Mutating a minibinder against a Flavobacterium tyrosine recombinase

The target was a tyrosine-type recombinase/integrase sequence from Flavobacterium, from a family of enzymes that cut and rejoin DNA. Its binding site lay mainly on helices in the C-terminal part of the sequence and on the loops beside them, and the binder was a three-helix protein of 64 residues.

Target sequence: MQKKKIILHLCYACGLRAFEMEKITPKDINLIQKNIIVTNGKNNKRRVIPLSNTTYQDLKQYLINTSCSNNKPFLSNSAGTPLKRYTALKMIQKLGKKARITKKITLHGLRHSIATHLIENGLSLEQVQLFLGHQQIETTTLYTRIKQQQLKQIISL

Starting binder: SMERIGNILKDLFKELYREYNSEELSDEEIERYAEEDFDAIWDKFMKTGDFELLAEEMAIHIQN

The predicted pose of the binder on its target:
């Protein structure tokens, strides 16, 4: 189903959070520059996610086929309101059953998987953090905290 | 032992996950996501032995 493929593009290939997927509109997809602009409000900054050719073509085709207005959700249910994360999850889980995937599929898990994939394929920590909309955290911060945790364990008796 | 090291790192990961996500996620989501993410990271480390990847994945996955 075309909507199921779009959910995978947004949550896996583009790494969107579930609430980001619910809020995205056609305005956020730049068909000329072939990117998505993600805004989160809060402490999160805007980020720009480049689209692969496959993702770009599928998102473009979806827009043409659905004739979405720029102010409506990019993904909507039959009532015209945003497709909720629970419904999107159920659609993806049905795809997994057809593919005989036994591992539990979650939207959070898809986001975890693309992040790991990018690191394994050579993107720097900084690049992956920018892609995901994270604040920059260096591995030296982790090493310092690990040493402190080890010290606490020795002292705590 | 590797089990003790894993427990220390898991406790640290859960603490950091809460620190970075408490304003955005419920307590249930924090507990569930941190557990799921660390278990996946640790399982991969146990198969690969790659300490640098372990550190990078922890740094990435402590934020939602």
């Amino acid at each position: 189903m075309q909507k199921k493929k779009i959910i995978l593009h947004l949550c896996y290939a583009c790494g969107l959070r579930a609430f980001e997927m619910e809020k995205i509109t056609p305005k956020d997809i730049n068909l000329i520059q072939k990117n998505i602009i993600v805004t989160n409000g809060k402490n999160n900054k805007r980020r720009v996610i480049p689209l692969s050719n496959t993702t770009y073509q599928d998102l473009k085709q979806y827009l043409i086929n659905t004739s979405c207005s720029n102010n409506k959700p990019f993904l909507s249910n039959s009532a015209g309101t945003p497709l909720k994360r629970y419904t999107a999850l159920k659609m993806i889980q049905k795809l997994g059953k057809k593919a005989r995937i036994t591992k539990k599929i979650t939207l959070h898990g898809l986001r975890h998987s693309i992040a790991t994939h990018l690191i394994e394929n050579g993107l720097s920590l900084e690049q992956v953090q920018l892609f995901l909309g994270h604040q920059q955290i260096e591995t030296t911060t982790l090493y310092t905290r690990i040493k402190q945790q080890q010290l606490k364990q020795i002292i705590s008796l | 032992s590797m089990e003790r090291i894993g427990n220390i790192l898991k406790d640290l990961f859960k603490e950091l996950y809460r620190e970075y996500n408490s304003e955005e996620l419920s307590d249930e989501e924090i507990e569930r996501y941190a557990e799921e993410d660390f278990d996946a990271i640790w399982d991969k480390f146990m198969k690969t032995g790659d300490f640098e990847l372990l550190a990078e994945e922890m740094a990435i996955h402590i934020q939602n």

All structures and binding effects described here came from computer prediction, not from laboratory measurement.

At the start, the binder's first helix lay along the target's Arg145, Ile146, Gln149 and Gln153, and its second crossed His108, His112 and Glu120. Its third helix met the target's Ile119, Leu125, Val128 and Leu142, and its tail reached the loop around His134. Each round mutated the parent sequence, meaning the best design up to that point.

Round 1. The mutation evaluated was Glu56→Asn, and the resulting binder was predicted to hold the target about as tightly as the parent. Glu56, in the third helix, only grazed the target's Ile119, Leu125 and Thr139, and asparagine did the same. The negative charge apparently contributed little at this marginal position. The parent was kept.

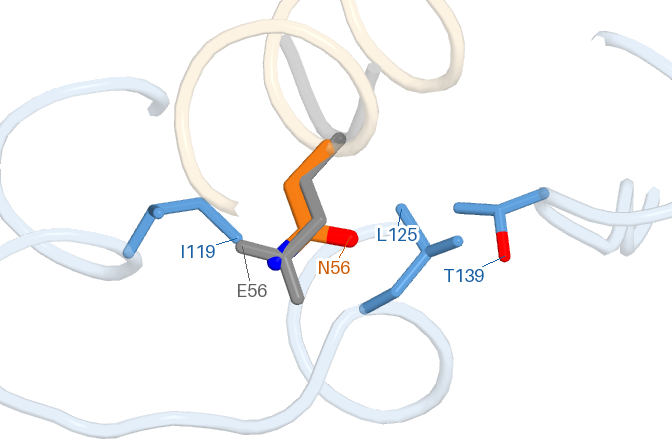
Glu56→Asn near the target's Ile119, Leu125 and Thr139, with the old side chain gray, the new one orange and target residues blue. Dashes in these pictures mark polar contacts in a single prediction; a bond that most other predictions lack is treated as absent in the text.

Round 2. The sequence containing Lys44→Leu was predicted to bind far more loosely. Lys44, in the second helix, had formed a salt bridge with the target's Glu120, and without it the model could not place the binder reliably. Leucine is shorter and uncharged, so it probably left that carboxylate without a partner. Lysine stayed.

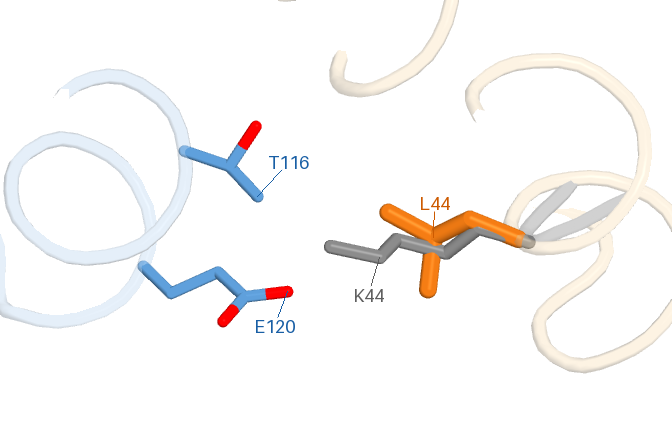
Lys44→Leu overlaid on the parent pose, beside the target's Thr116 and Glu120.

Round 3. Swapped into the parent sequence, Glu56→Asp + Ala59→Glu severely impaired predicted binding. Glu56 had been peripheral, whereas its third-helix neighbor Ala59 rested against the target's Leu125. A larger, charged side chain would plausibly fit poorly against that leucine, but the variant had no dependable pose and neither mutation was tested alone. Both were dropped.

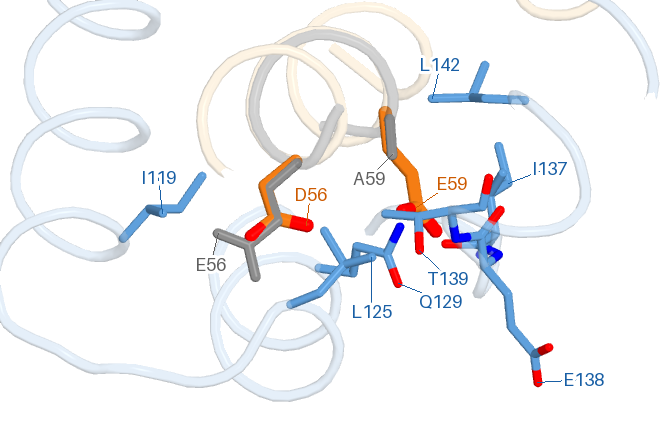
Glu56→Asp + Ala59→Glu overlaid on the parent pose, near the target's Ile119, Leu125, Thr139 and Leu142.

Round 4. Carrying Glu24→Arg, the binder formed a weaker predicted interaction than the parent. Glu24, in the first helix, had no consistent contact with the target, yet the charge reversal left the binder's placement uncertain. The contacts did not explain this loss, and the mutation was discarded.

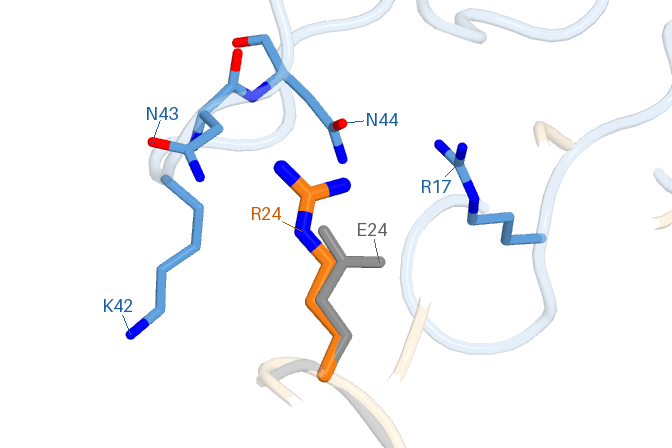
Glu24→Arg overlaid on the parent pose, with the target's Arg17, Lys42, Asn43 and Asn44.

Round 5. The pair evaluated was Leu12→Phe + Glu23→Leu, and the result was a much looser binder in the prediction. In the first helix, Leu12 had lain against the target's Arg145 and Ile146, while Glu23 just brushed its Asn43. No reliable complex emerged. An aromatic ring may have crowded position 12, although the lost charge at position 23 could also have mattered. Neither was kept.

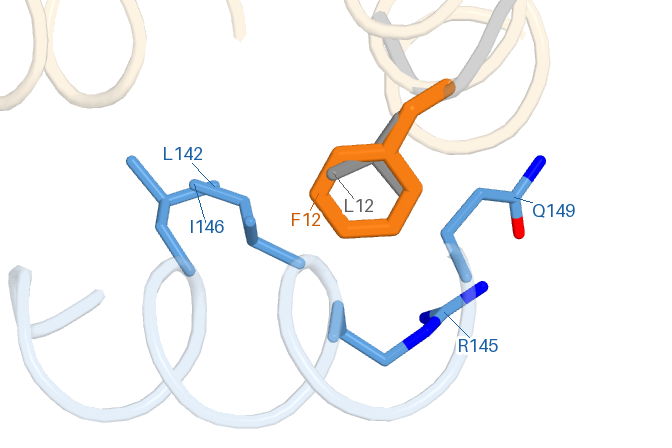
Leu12→Phe overlaid on the parent pose, among the target's Leu142, Arg145, Ile146 and Gln149.

Round 6. The sequence containing Lys44→Arg + Ile60→Gly bound far more loosely in the model, with no well-defined position on the target. Ile60, in the third helix, had nestled among the target's Ile119, Leu125, Val128 and Gln129, and its backbone hydrogen-bonded to His134. Glycine would empty that pocket and tends to destabilize helices. Arginine could in principle still pair with the target's Glu120, but its own effect remained unknown. The parent stood.

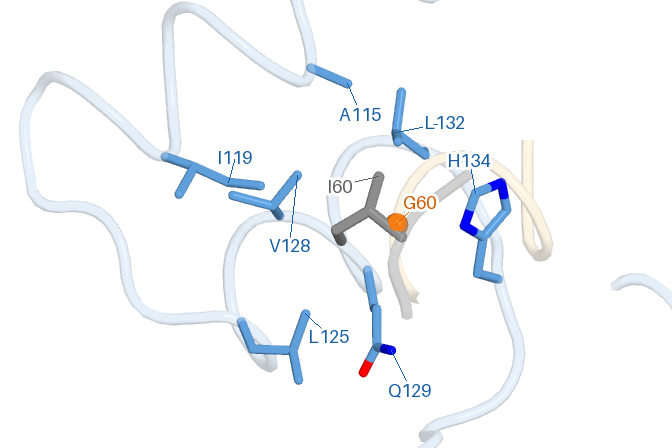
Ile60→Gly overlaid on the parent pose, facing the target's Ile119, Leu125, Val128 and His134.

Round 7. Introduced into the parent sequence, Leu12→Thr boosted predicted binding. Threonine touched the target's Arg145 and Ile146 just as leucine had. Elsewhere, the binder's Ile8 gained contact with the target's Gln150, while its Asp37 lost a hydrogen bond to the target's His112 and its Ile41 stopped packing there. A smaller, partly polar side chain may have let the first helix settle better, though these mixed changes did not clearly explain the gain. This variant became the parent.

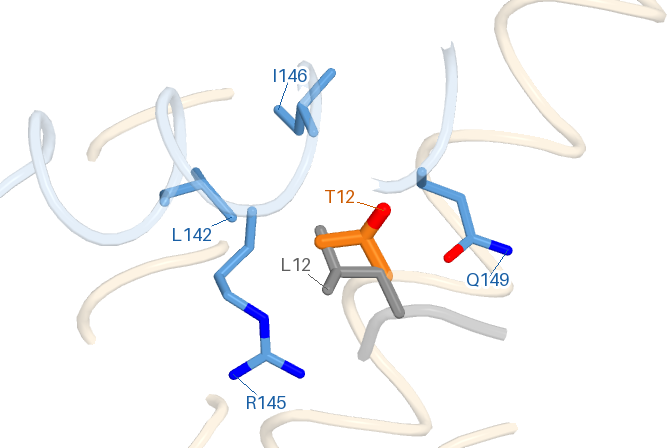
Leu12→Thr beside the target's Leu142, Arg145, Ile146 and Gln149.

Round 8. Carrying Lys44→Ala, the binder had a far weaker computed interaction and could not be positioned with confidence. Alanine, like leucine earlier, removed the salt bridge to the target's Glu120. Since a small and a large neutral replacement fared alike, the missing charge and reach were likelier causes than crowding. Lysine was retained.

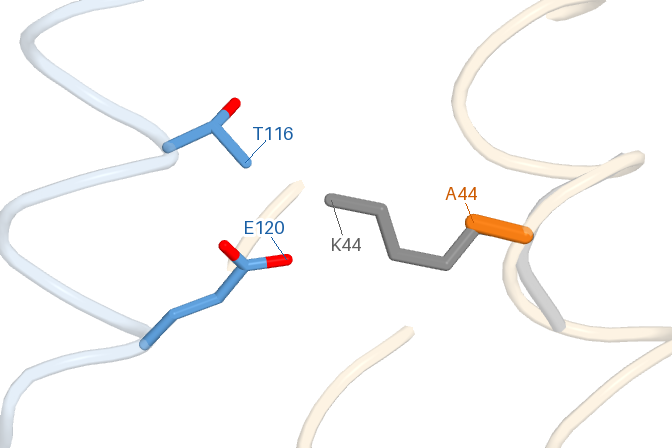
Lys44→Ala overlaid on the parent pose, opposite the target's Thr116 and Glu120.

Round 9. Evaluated together, Tyr33→Leu + Asn64→Lys gave a far looser predicted binder with an unresolved pose. Tyr33, in the second helix, had leaned on the target's His108. The terminal Asn64 had hydrogen-bonded to that same histidine, and had backbone hydrogen bonds with the target's Arg17, Arg111 and His134. Both mutations altered partners of His108, so this round could not separate their effects. Both were dropped.

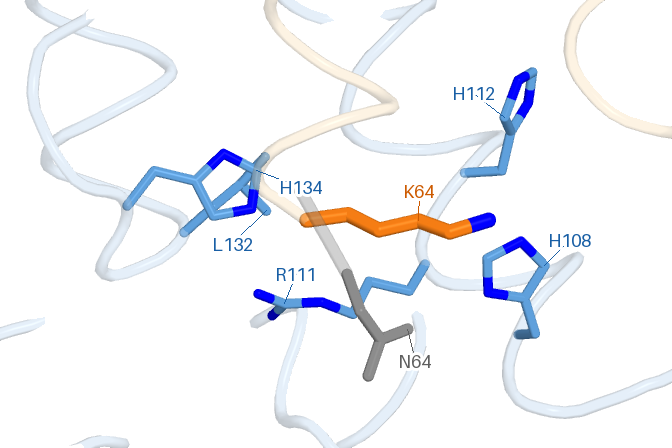
Asn64→Lys overlaid on the parent pose, near the target's His108, Arg111, His112 and His134.

Round 10. The sequence containing Ala40→Asp was predicted to bind much more loosely. Ala40, in the second helix, made only glancing contact with the target's His112, and the variant lacked a trustworthy pose. The tight space may not have accommodated a larger group that needs water or polar partners, though so light a contact could not establish this. Alanine stayed.

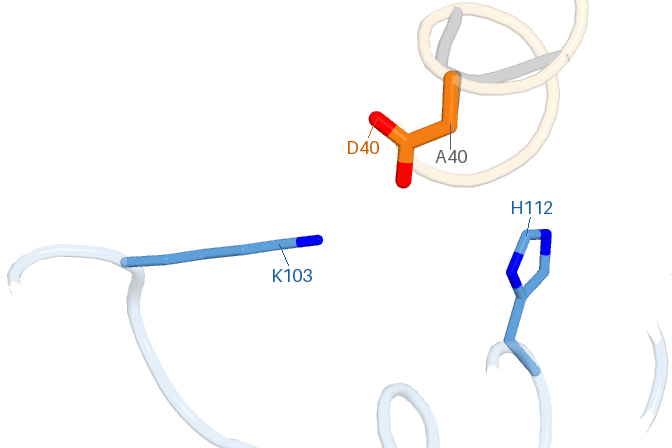
Ala40→Asp overlaid on the parent pose, with the target's Lys103 and His112.

Round 11. Swapped into the parent sequence, Ile60→Asp greatly impaired modelled binding and left no convincing complex. Isoleucine had filled the largely nonpolar pocket formed by the target's Ile119, Leu125, Val128 and Gln129. Burying a carboxylate there would mean stripping away its water with little compensation. This single mutation suggested that the pocket needed a hydrophobic occupant, and it was discarded.

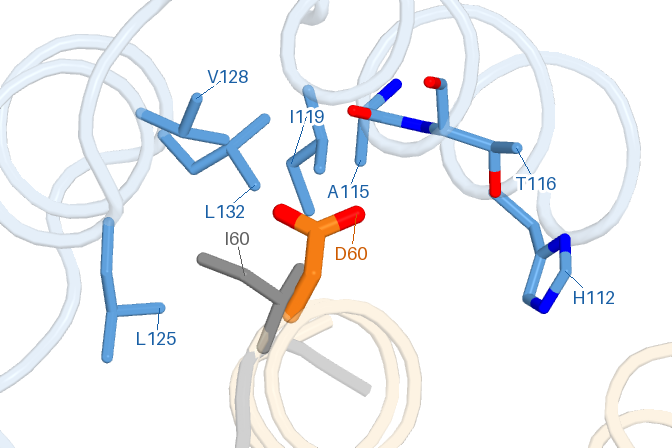
Ile60→Asp overlaid on the parent pose, among the target's Ile119, Leu125, Val128 and Leu132.

Round 12. Carrying His61→Phe, the binder formed a predicted interaction that roughly matched the parent's. His61, in the third helix, had packed against the target's His112 and hydrogen-bonded to both His112 and Thr116. Phenylalanine gave up those bonds but kept the packing and added the target's Ala115, while the binder's Leu53 lost contact with the target's Glu120. Extra nonpolar contact perhaps offset the polar losses. With no clear gain, histidine was kept.

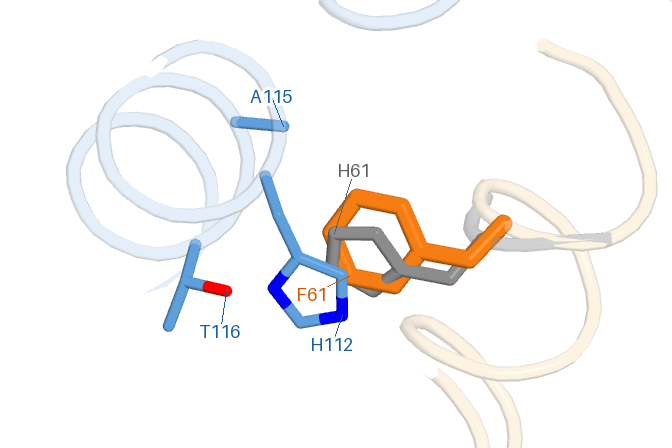
His61→Phe beside the target's His112, Ala115 and Thr116.

Round 13. Asn64→Lys was evaluated alone, and the resulting binder was predicted to be far looser than the parent, with uncertain placement. Lysine probably could not reproduce asparagine's hydrogen bond to the target's His108, and it brought positive charge toward the target's Arg17 and Arg111, which had held the binder's terminal backbone. This mutation was enough to account for round 9, leaving the effect of Tyr33→Leu unknown. Asparagine stayed.

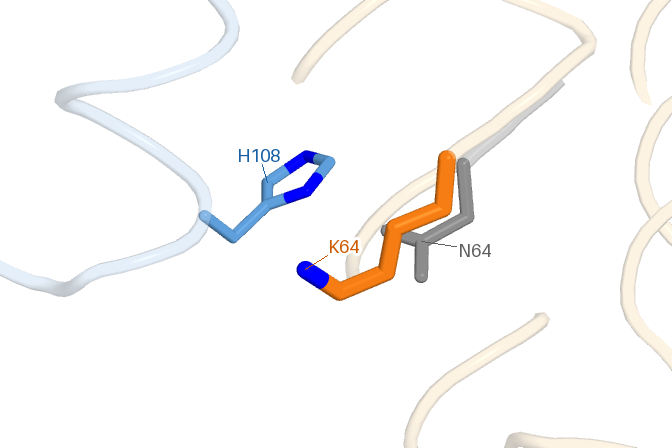
Asn64→Lys with the target's His108.

Round 14. The sequence containing Ile8→Val + Ile62→Phe was computed to bind far more loosely. Ile8, in the first helix, had lain across the target's Gln149, Gln150 and Gln153, and Ile62, in the third, against its Ile137. Valine may have reached too little, or phenylalanine may have taken too much room. Without a reliable pose or separate tests, the cause remained open. Neither was kept.

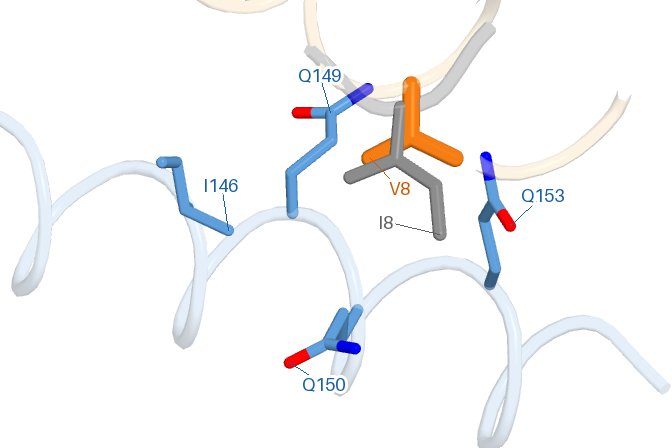
Ile8→Val overlaid on the parent pose, near the target's Ile146, Gln149, Gln150 and Gln153.

Round 15. Placed in the parent sequence, Glu57→His boosted predicted binding. Glu57, in the third helix, had held its negative charge close to the target's Glu120. Histidine instead packed against the target's Thr116, Ile119 and Glu120, probably relieving repulsion while adding contact surface. Nearby, the binder's Asp37 regained its hydrogen bond to the target's His112, Lys44 gained packing against Glu120, and His61 reached Ala115. This variant became the parent.

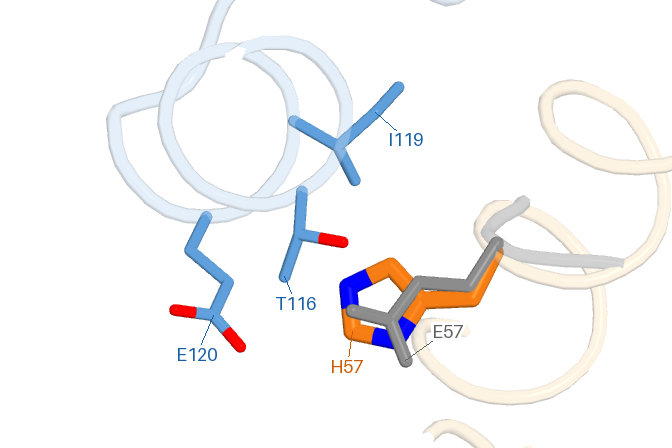
Glu57→His beside the target's Thr116, Ile119 and Glu120.

Round 16. Carrying Leu16→Phe + Asp37→Ala, the binder formed a far weaker predicted interaction and had no settled pose. Leu16, in the first helix, had rested on the target's Arg145. Asp37, in the second, had both packed against and hydrogen-bonded to the target's His108 and His112. Alanine could not supply those bonds, which was a plausible cause, but crowding by phenylalanine was not excluded. Both were dropped.

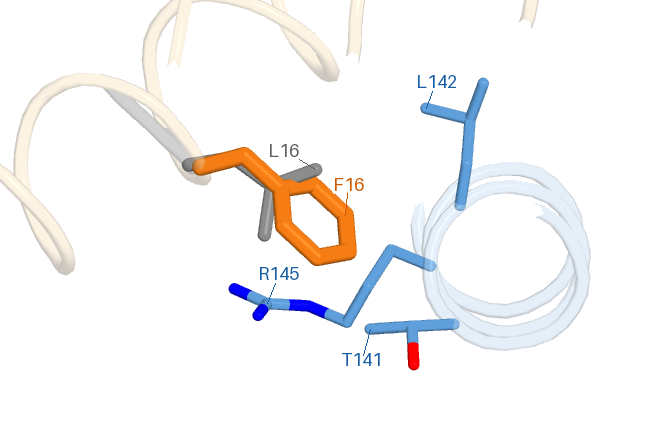
Leu16→Phe overlaid on the parent pose, near the target's Thr141, Leu142 and Arg145.

Round 17. The mutation evaluated was Glu15→Arg, and the resulting binder was about as tight as the parent in the prediction. Glu15, in the first helix, had formed salt bridges with the target's Arg145 and Lys152, whereas arginine made no lasting contact. The binder's Tyr20 gained a hydrogen bond to the target's Arg145 but lost a backbone one to Lys42, and several packing contacts shifted. The salt bridges thus seemed dispensable, perhaps because other contacts compensated. The parent was kept.

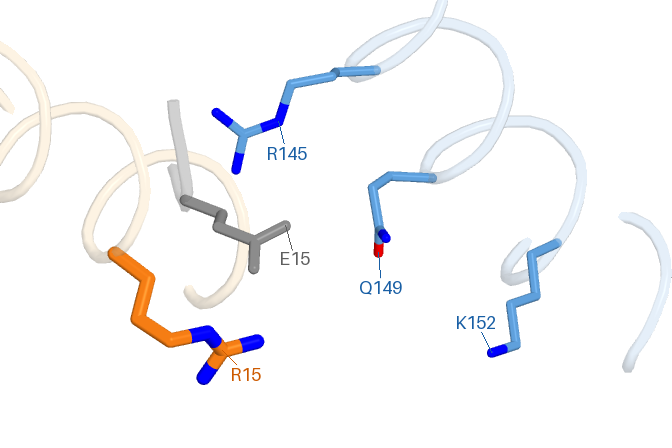
Glu15→Arg with the target's Arg145, Gln149 and Lys152.

Round 18. The sequence containing Ala55→Val + Ile60→Val was predicted to bind more tightly. In the third helix, Ala55 had touched only the target's Tyr143, while valine also reached Thr139 and Leu142. Ile60 had by then been packing against the target's Leu125, Val128, Gln129, Leu132 and His134. Val60 packed against Ile119, Leu125 and Val128, with a backbone hydrogen bond to His134. The binder's Phe51 also gained contact with the target's Tyr143, although His61 lost Ala115 and Tyr20 lost its bond to Lys42. Redistributing nonpolar bulk may have seated the helix better, but neither mutation could be credited alone. Both were carried forward.

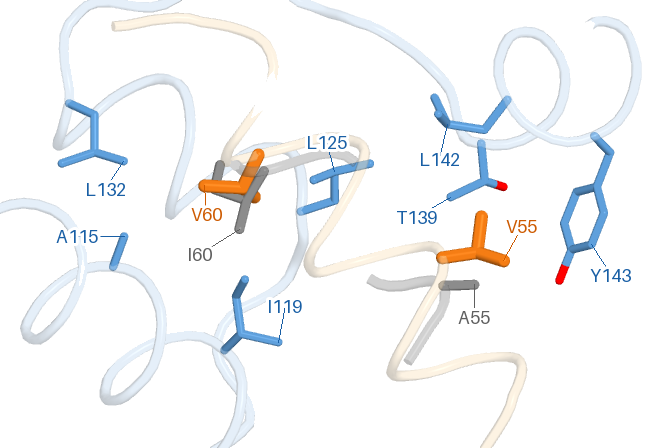
Ala55→Val + Ile60→Val among the target's Ile119, Leu125, Thr139, Leu142 and Tyr143.

The best design overall combined Leu12→Thr + Ala55→Val + Glu57→His + Ile60→Val. It was predicted to bind far better than the starting sequence, with a confidently modelled interface.

Final binder: SMERIGNILKDTFKELYREYNSEELSDEEIERYAEEDFDAIWDKFMKTGDFELLVEHMAVHIQN

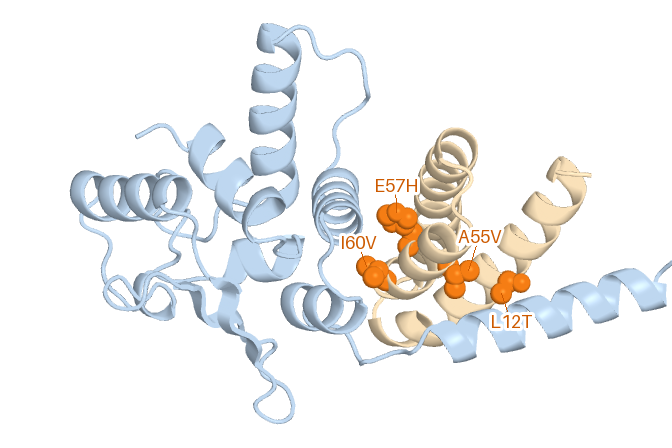
The whole final complex, with the target pale blue, the binder pale orange and side chains that differ from the start as orange spheres.

For this target, the predictions favored a hydrophobic third-helix face: a branched aliphatic residue at binder position 60 for the pocket around the target's Ile119, Leu125 and Val128, with valine at 55 against Leu142 and Tyr143. Near the target's Glu120, they favored lysine at binder position 44 and histidine rather than glutamate at 57. They also favored the compact, polar Asn64 beside the target's His108, a small alanine at 40, and threonine over leucine at 12. Binder positions 15, 56 and 61 tolerated the replacements tried.

The changes most clearly disfavored were aspartate at binder positions 40 or 60, a neutral residue at 44, lysine at 64 and, less severely, arginine at 24. Keeping Asp37 against the target's histidines, keeping Ala59 small and avoiding phenylalanine at 12, 16 and 62 also fitted the predictions, but that advice rested only on paired mutations.